A surface built mostly from helices poses a mixed chemical problem for an antibody. At this site, leucine, isoleucine, valine and methionine lie among amides and charged side chains, so a binder has to cover greasy patches without burying polar groups that have no partner. The target is the cell division protein ZapA from Carnobacteriaceae, and the binder is an antibody Fv. Nothing here is measured at the bench: both the structures and the verdict on each edit come from computation.

Target: MSKGKIRYKTTIAGRPYTIIGARPEEHMRSVSKMVNEQMQQIESLSKGLDPERRAVLVAVNAVSDQIEMQIQLDAMQKKVAELEKKLQKDQESKINEEQIPE

Starting antibody: VH: EVQLLQSGAELVRPGALVKLSCKASGFPLIFPRIHWVKQRPEQGLEWFGWIVIALGIGIYDPKFQGKASITADTSSNTAYLQLSSLTSEDTAVYYCAGALGSYGNLRYWGQGTSVTVSS VL: DVLMTQTPLSLPVSLGDQASISCRSSQSLENVIGLNYLEWYLQKPGQSPKLLIYKASIRASGVPDRFSGSGSGTDFTLKISRVEAEDLGVYYCFQALKLPFTFGGGTKLEIK

Folding the sequences together gives this model.
């Protein structure tokens, strides 16, 4: 038995593929569907572009989106860290104000 | 600093051909995507295509195929928009806009190039 | 093509008011993993458009937090919590999921 590997059969741009990997079938279905949608959209709007160049364009698009998502993630993690630090300072200040000497 | 610098205004006659440029500089990633957006006088925005300059590969809205040709010169990092068989309907401001991903997110805009087709 | 319908077409406000703009698409803008490819742009008079919101709810860099986006699927809303003079202009929604990409017809935000 393969160590958690799944054989996922799909059709991409009219051609059959068997994708072997450790990801769940639901994940592979989503990936295949998204790739297929992009290939089909490019084909409908870019007549004469051969299948290999279409696939390169889809790959460039996917990697570019991944990089943009990483930049956004890094920015949001930094903002969360700043807000957590501010919240801690506000809580410390509130505790000090509530402690009045008799 | 990211910049998109577009060529100057054009006054042309019907039936003529015009080629507009959009020079990109300062993008942080290898594959900037340049989109083209049309805005007719006192009207809204209309997207009609994009190109990845580094690959010279682009996509056109079917409504503009045959009217518009989007190309690029990788060495000068410049995208071009060529409009042919001009009519009064082509009178518009043409914007280029830069994105890092395959889907929208048009963060960087050129100043626009006004094309006036006078009869 | 995906049709984008904005309401209202014109939105007169007083400074300091809350403003709300609706955008409806003819097809779902949600991809298979739940991301909504709906964006909002502001075009001030005589200027190029400027990105405000992407992925339906994420503010672009440098955009004040008085701008917020919400919605999913086919119904989206842009809200401005306290309108300032610099916010005046035409707002466009834009779908970036299905080619060809399409803009809404615009909503003009103007002073009463």
């Amino acid at each position: 038995m393969s160590k958690g590997k799944i054989r996922y059969k799909t059709t991409i741009a009219g051609r059959p593929y068997t994708i072997i990997g450790a990801r769940p079938e639901e994940h592979m279905r989503s990936v295949s569907k998204m790739v297929n949608e992009q290939m089909q959209q490019i084909e409908s709007l870019s007549k004469g572009l051969d299948p290999e160049r279409r696939a390169v364009l889809v790959a460039v698009n996917a990697v570019s989106d991944q990089i943009e998502m990483q930049i956004q993630l890094d920015a949001m993690q930094k903002k969360v860290a700043e807000l957590e630090k501010k919240l801690q300072k506000d809580q410390e200040s509130k505790i000090n104000e509530e402690q009045i000497p008799e | 600093e990211v910049q998109l610098l577009q060529s100057g205004a054009e006054l042309v006659r019907p039936g003529a051909l015009v080629k507009l440029s959009c020079k990109a500089s300062g993008f942080p990633l290898i594959f900037p995507r340049i989109h083209w957006v049309k805005q007719r006088p006192e009207q809204g925005l209309e997207w009609f295509g994009w190109i990845v300059i580094a690959l010279g590969i682009g996509i056109y809205d079917p409504k503009f195929q045959g009217k518009a040709s989007i190309t690029a010169d990788t060495s000068s990092n410049t995208a071009y928009l060529q409009l042919s068989s001009l009519t009064s309907e082509d009178t518009a401001v043409y914007y280029c806009a830069g994105a890092l991903g395959s889907y929208g997110n048009l963060r960087y805009w050129g100043q626009g190039t006004s094309v006036t087709v006078s009869s | 093509d995906v049709l984008m319908t904005q309401t209202p077409l014109s939105l007169p406000v007083s400074l300091g008011d809350q403003a709300s703009i609706s955008c409806r698409s003819s097809q779902s803008l949600e991809n298979v993993i739940g991301l909504n490819y709906l964006e909002w742009y502001l075009q001030k008079p005589g200027q190029s458009p400027k990105l405000l919101i992407y992925k339906a709810s994420i503010r672009a860099s440098g955009v004040p937090d008085r701008f917020s986006g919400s919605g999913s699927g086919t119904d989206f809303t842009l809200k401005i919590s306290r309108v300032e003079a610099e916010d005046l202009g035409v707002y466009y929604c834009f779908q970036a999921l299905k080619l060809p990409f399409t803009f809404g017809g615009g909503t003009k935000l103007e002073i009463k």

Residues are numbered sequentially along each chain, and those labelled heavy or light belong to the antibody. Each round edits the parent, meaning the best design so far.

Round 1 makes heavy L100D in CDR-H3. The starting antibody has no reliable placement on the target, so the leucine has no known partners. Predicted binding is reduced, and the edit is dropped. The variant cannot be placed either, leaving no contacts to explain the cost of trading a greasy side chain for an acid.

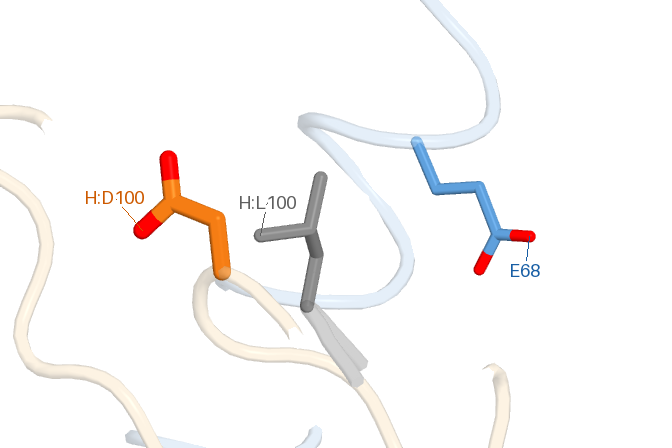
Heavy L100D near target E68, with the old side chain in gray, the new one in orange and target residues in blue. These views use one predicted model apiece and draw its polar contacts as dashes; the text goes by what most predictions agree on, which may be fewer bonds.

Round 2 tries heavy L29F in CDR-H1, again at a leucine whose partners are unknown. This edit is predicted to improve binding, and the variant becomes the parent. The antibody now has a definable position on the target, yet the phenylalanine makes no consistent contact with it. The larger ring may act indirectly, by shaping its loop.

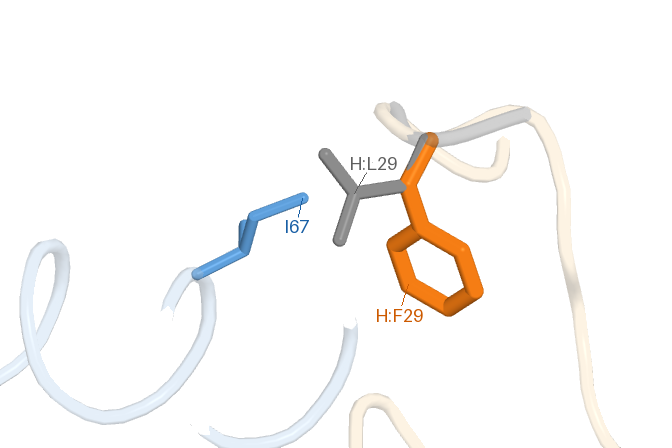
Heavy L29F, shown with target I67.

Round 3 combines heavy S102L, light Y54L and light L97N. In CDR-H3, heavy S102 rests against target N61 and hydrogen-bonds to target D65 through both backbone and side chain. Light Y54, a framework residue, lies against target Q72, while light L97 in CDR-L3 grazes target Q41. The trio is predicted to diminish binding sharply and is discarded. The model no longer settles on a placement. Losing the serine hydroxyl is a plausible cause, but any of the three could be responsible.

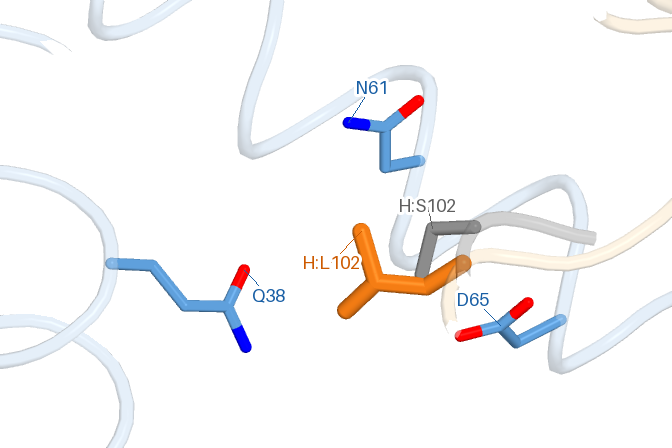
Heavy S102L among target Q38, N61 and D65.

In round 4, heavy L55G changes a CDR-H2 leucine that sits against target V60. The variant ranks far lower in predicted binding, so the leucine stays. The docking again becomes uncertain. Glycine offers no side chain to cover the valine and makes a loop more flexible, and either effect could account for the loss.

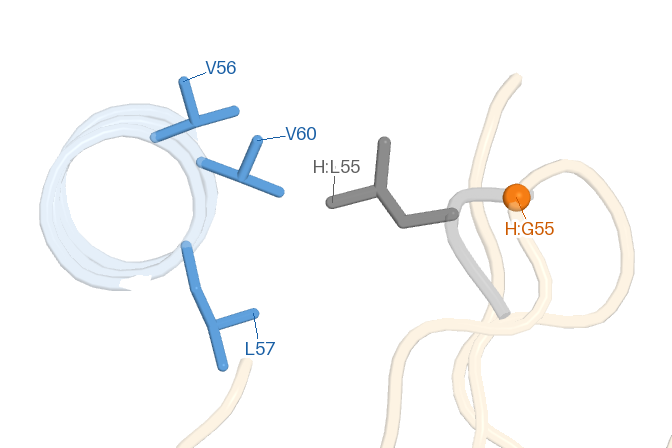
Heavy L55G beside target V56, L57 and V60.

Round 5 brings together heavy F31Y, heavy L100R and light L99T. Heavy F31 in CDR-H1 touches target V60, and heavy L100 lies along target E68. Light L99 in CDR-L3 meets target Q41 and L45, with a backbone hydrogen bond to that glutamine. The combination is expected to hurt binding badly, and none of it is kept. No dependable arrangement of the complex emerges. Each edit adds polarity to a nonpolar side chain, which may be the problem, though their effects cannot be separated here.

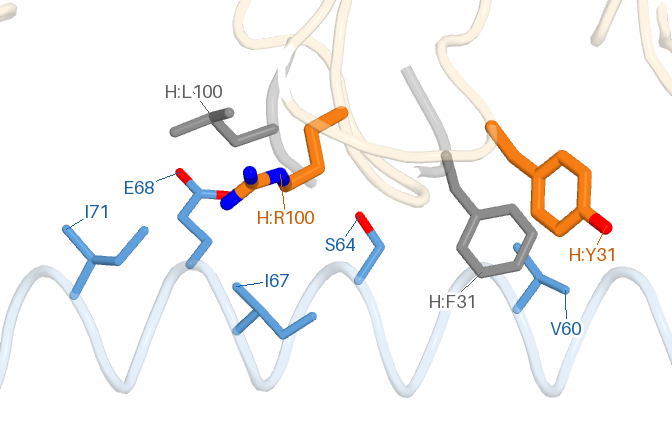
Heavy L100R and heavy F31Y, with target V60, S64, I67, E68 and I71.

Round 6 makes heavy Y103R in CDR-H3, where the tyrosine leans on target D65. Predicted binding is improved, and the arginine is carried forward. It only brushes target Q38, Q41 and D65. A positive charge near the aspartate may be favorable, but no salt bridge appears, and such faint contacts leave the reason uncertain.

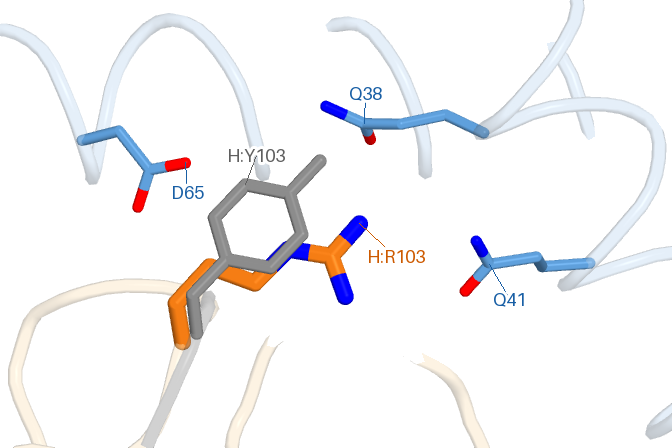
Heavy Y103R near target Q38, Q41 and D65.

Round 7 joins heavy R33Y, light V32I and light P100Q. Heavy R33 in CDR-H1 hydrogen-bonds to target N61, light V32 in CDR-L1 contacts target K33 and M34, and light P100 in CDR-L3 just reaches target L45. Together they are predicted to boost binding, and all three enter the parent.

The tyrosine keeps the bond to target N61 and also nestles against target N61 and S64. The isoleucine meets target S30 and M34, and the glutamine lies against target L45. Elsewhere, heavy F29 picks up target I67, and heavy Y60 forms a backbone-to-backbone hydrogen bond with target L45. Heavy L100 leaves target I67 and E68, and light L99 leaves target L45. The whole interface seems to resettle, so no single edit earns the credit.

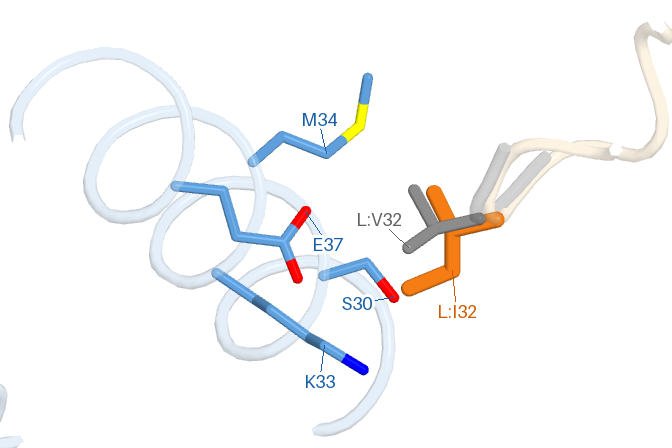
Light V32I alongside target S30, K33, M34 and E37.

Round 8 applies heavy R103Y, light I32V and light Q100P. The arginine skims target Q38 and D65, the isoleucine touches target S30 and M34, and the glutamine contacts target L45. Predicted binding is greatly reduced, and the parent stands. The tyrosine hydrogen-bonds to target Q38 and rests on target D65, while the valine adds target K33. The proline hardly reaches target L45, which regains light L99 but loses its backbone bond to heavy Y60. That loss may matter. Heavy Y33 is still present, so it evidently cannot sustain the predicted gains alone.

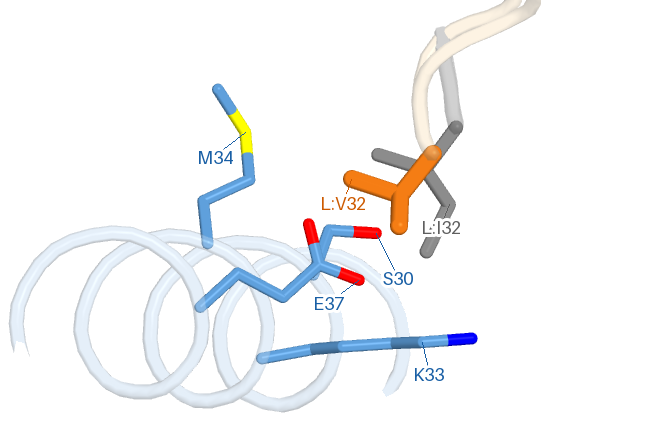
Light I32V with target S30, K33, M34 and E37.

Round 9 tests heavy Y33M, at the tyrosine that hydrogen-bonds to target N61 and fits against target N61 and S64. The edit is predicted to impair binding severely and is rejected. Methionine still touches target N61, but the hydrogen bond and the contact with target S64 disappear, while heavy L100 returns to target E68. This polar patch probably needs a hydrogen-bonding partner, a role that methionine fills poorly.

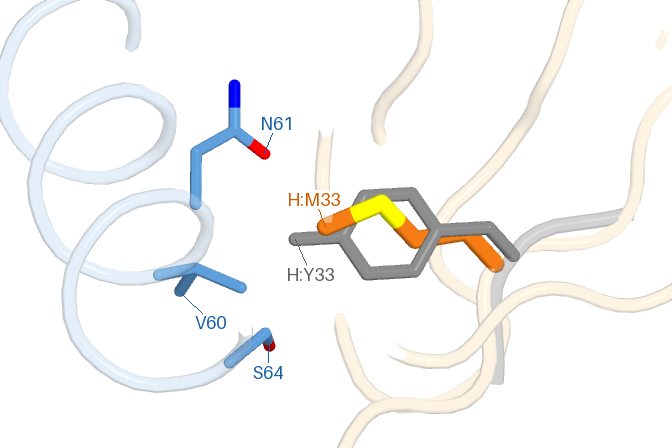
Heavy Y33M facing target V60, N61 and S64.

In round 10 the edit is light L99F. The leucine lies against target Q41 and bonds to it through its backbone. Predicted binding is essentially unchanged, so the parent keeps leucine. Phenylalanine preserves the backbone bond and spreads across target Q38, Q41 and I42. There appears to be room for a ring, but covering more surface brings no clear benefit.

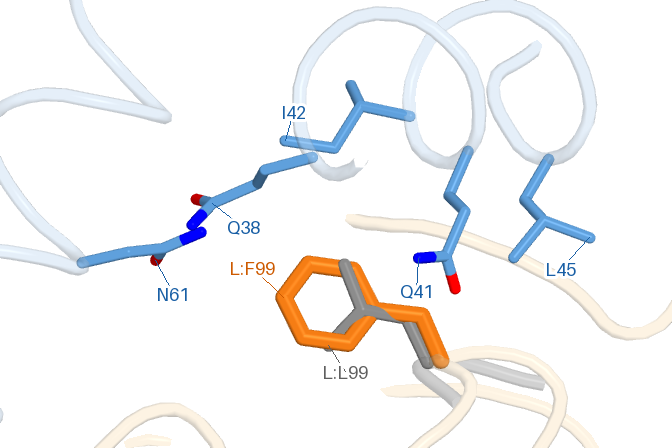
Light L99F amid target Q38, Q41, I42, L45 and N61.

Round 11 makes heavy S102G, at the serine that touches target N61 and hydrogen-bonds to target D65 by backbone and side chain. This is expected to hurt binding, and the serine is retained. Glycine loses the bonds to target D65 and only grazes target N61. Heavy N105 gains target E68, while heavy F29 slips off target I67. A small hydroxyl side chain seems well suited to the aspartate, a reading that also fits the leucine tried in round 3.

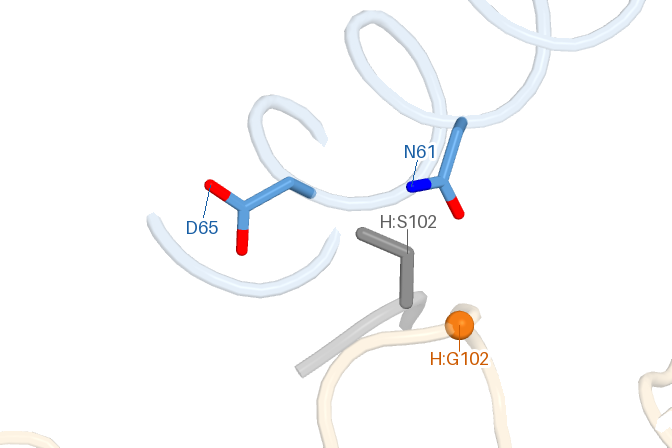
Heavy S102G next to target N61 and D65.

Round 12 tries light L99T by itself, replacing the leucine that contacts target Q41 and bonds to it through the backbone. The variant ranks lower in predicted binding and is set aside. Threonine nevertheless keeps the backbone bond, adds a side-chain bond to target Q41, and touches target Q41 and L45. These contacts do not explain the decline. Since leucine and phenylalanine perform alike, the position may prefer a larger nonpolar side chain.

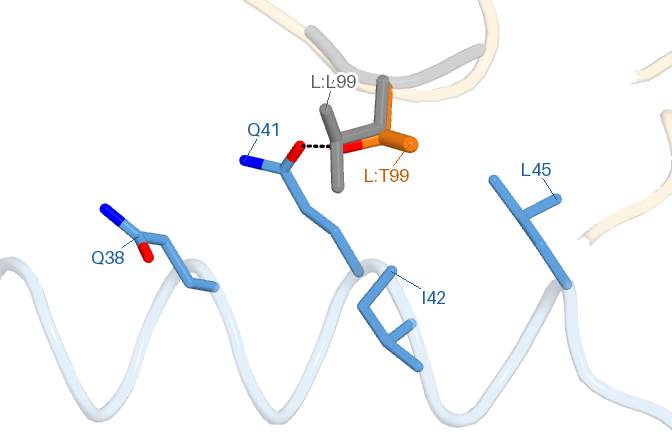
Light L99T with target Q38, Q41, I42 and L45.

Round 13 makes heavy F29Y, at a ring that now lies across target I67 and I71. Predicted binding is about level, and phenylalanine remains. Tyrosine covers the same isoleucines, while heavy Y60 gains target K47 and heavy L100 gains target E68. The ring probably does the useful work, with the hydroxyl merely tolerated.

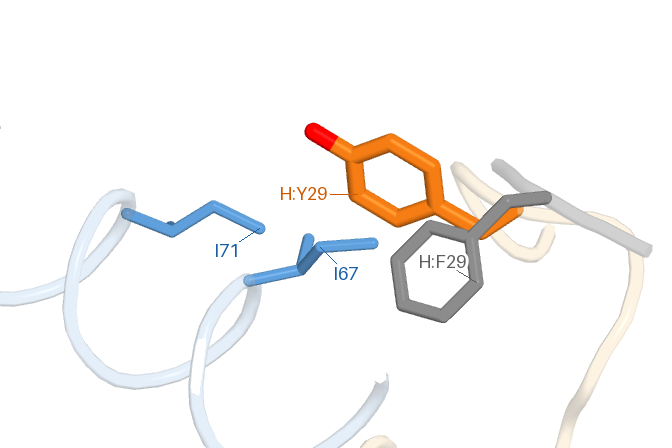
Heavy F29Y against target I67 and I71.

Round 14 combines heavy F29L, light Y54N and light Q100P. The outgoing residues contact target I67 and I71, target Q72, and target L45, respectively. The set is predicted to diminish binding and is not adopted. Leucine holds target I67 but misses target I71, asparagine swaps surface contact with target Q72 for a hydrogen bond, and proline scarcely meets target L45. Heavy W50 gains target N61, and light L99 regains target L45. Thinner coverage of the isoleucines would agree with round 2, although the other edits could contribute.

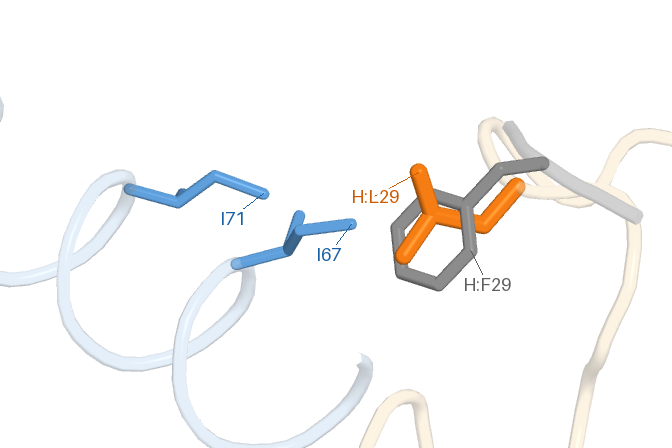
Heavy F29L, drawn with target I67 and I71.

Round 15 turns to CDR-H2 with heavy I57M, where isoleucine sits against target L49, R53 and L57. The edit leaves predicted binding much the same, and the parent is unaltered. Methionine keeps target L49 and R53 but lets go of target L57, suggesting that this patch accepts nonpolar side chains of different shapes.

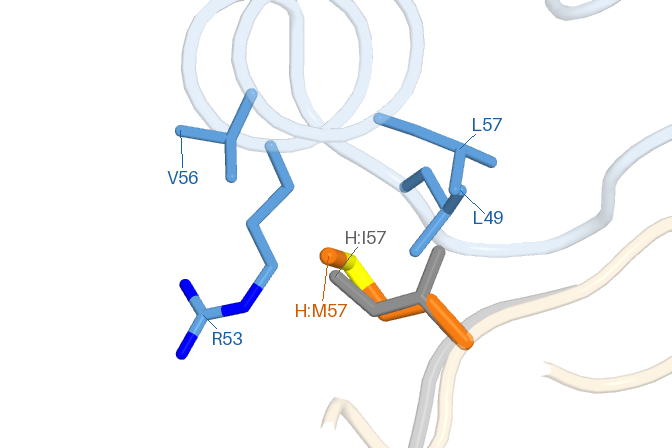
Heavy I57M near target L49, R53, V56 and L57.

Round 16 makes heavy Y33F, removing only the hydroxyl from the tyrosine that bonds to target N61 and contacts target N61 and S64. Predicted binding is strongly reduced, so tyrosine stays. The bare ring touches target V60 and N61 without a hydrogen bond. Heavy S102 gives up its bonds to target D65 and bonds to target N61 instead, and heavy L100 gains target E68. Taken with the methionine result, this suggests that the hydroxyl satisfies the asparagine and helps keep the neighboring polar network in order.

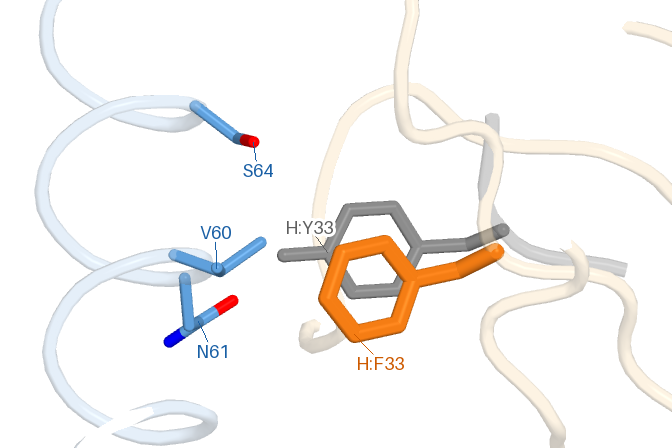
Heavy Y33F beside target V60, N61 and S64.

Round 17 tries heavy I57W, at the isoleucine contacting target L49, R53 and L57. Predicted binding shows no real change, and the edit is not carried forward. Tryptophan meets target L49, R53 and V56. Heavy Y60 also touches target K47, and heavy Q65 and A68 form backbone hydrogen bonds to that lysine. As with methionine, the contacts shift without an evident payoff, so this position appears permissive.

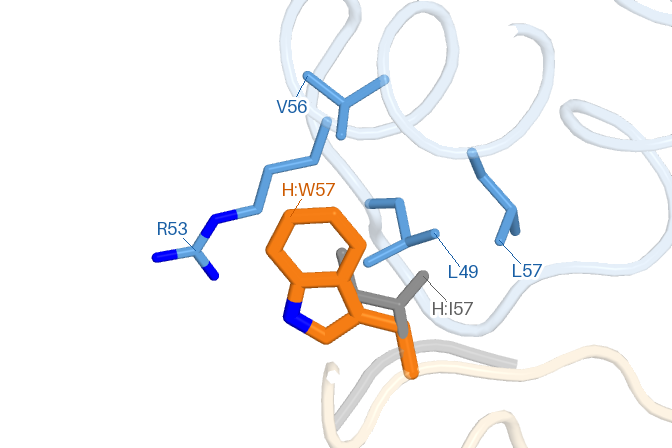
Heavy I57W among target L49, R53, V56 and L57.

The best design overall is the parent from round 7, carrying heavy L29F, R33Y and Y103R with light V32I and P100Q. It ranks far higher than the start in predicted binding, although the modelled interface is only moderately certain.

Final antibody: VH: EVQLLQSGAELVRPGALVKLSCKASGFPFIFPYIHWVKQRPEQGLEWFGWIVIALGIGIYDPKFQGKASITADTSSNTAYLQLSSLTSEDTAVYYCAGALGSRGNLRYWGQGTSVTVSS VL: DVLMTQTPLSLPVSLGDQASISCRSSQSLENIIGLNYLEWYLQKPGQSPKLLIYKASIRASGVPDRFSGSGSGTDFTLKISRVEAEDLGVYYCFQALKLQFTFGGGTKLEIK

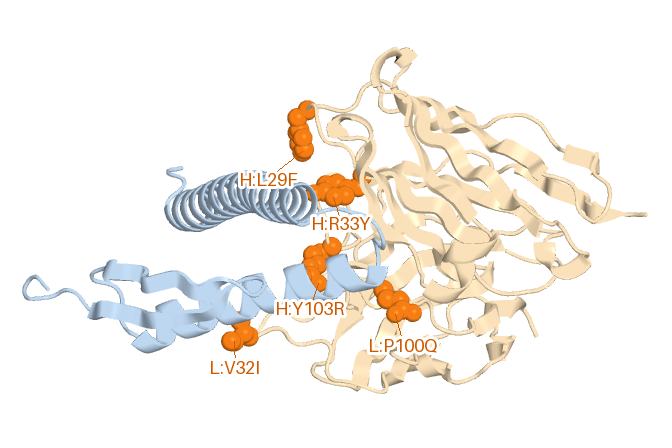
The final complex, with the target in pale blue, the antibody in pale orange and side chains that differ from the start as orange spheres.

For this target, the predictions favor a polar center with nonpolar cover around it. At the center, they favor tyrosine at heavy 33, with its hydroxyl available to target N61, and serine at heavy 102, bonded to target D65. Arginine is preferred to tyrosine at heavy 103, despite its faint contacts.

Around that center, they favor an aromatic ring at heavy 29 over target I67 and I71, leucine at heavy 55 against target V60, and leucine or phenylalanine at light 99 beside target Q41. Isoleucine, methionine and tryptophan serve about equally at heavy 57. Light I32 on target M34, light Q100 on target L45 and light Y54 on target Q72 have support only from grouped edits, as does heavy F31 on target V60. Heavy W50, I59, Y60, P62 and Q65 and light I58 complete the modelled interface but are untested.

The predictions argue against removing the hydroxyls at heavy 33 and 102, or placing glycine at heavy 55, threonine at light 99 or aspartate at heavy 100. They also give no reason to chase added contacts for their own sake, since extra surface or a new hydrogen bond repeatedly comes without any gain in predicted binding.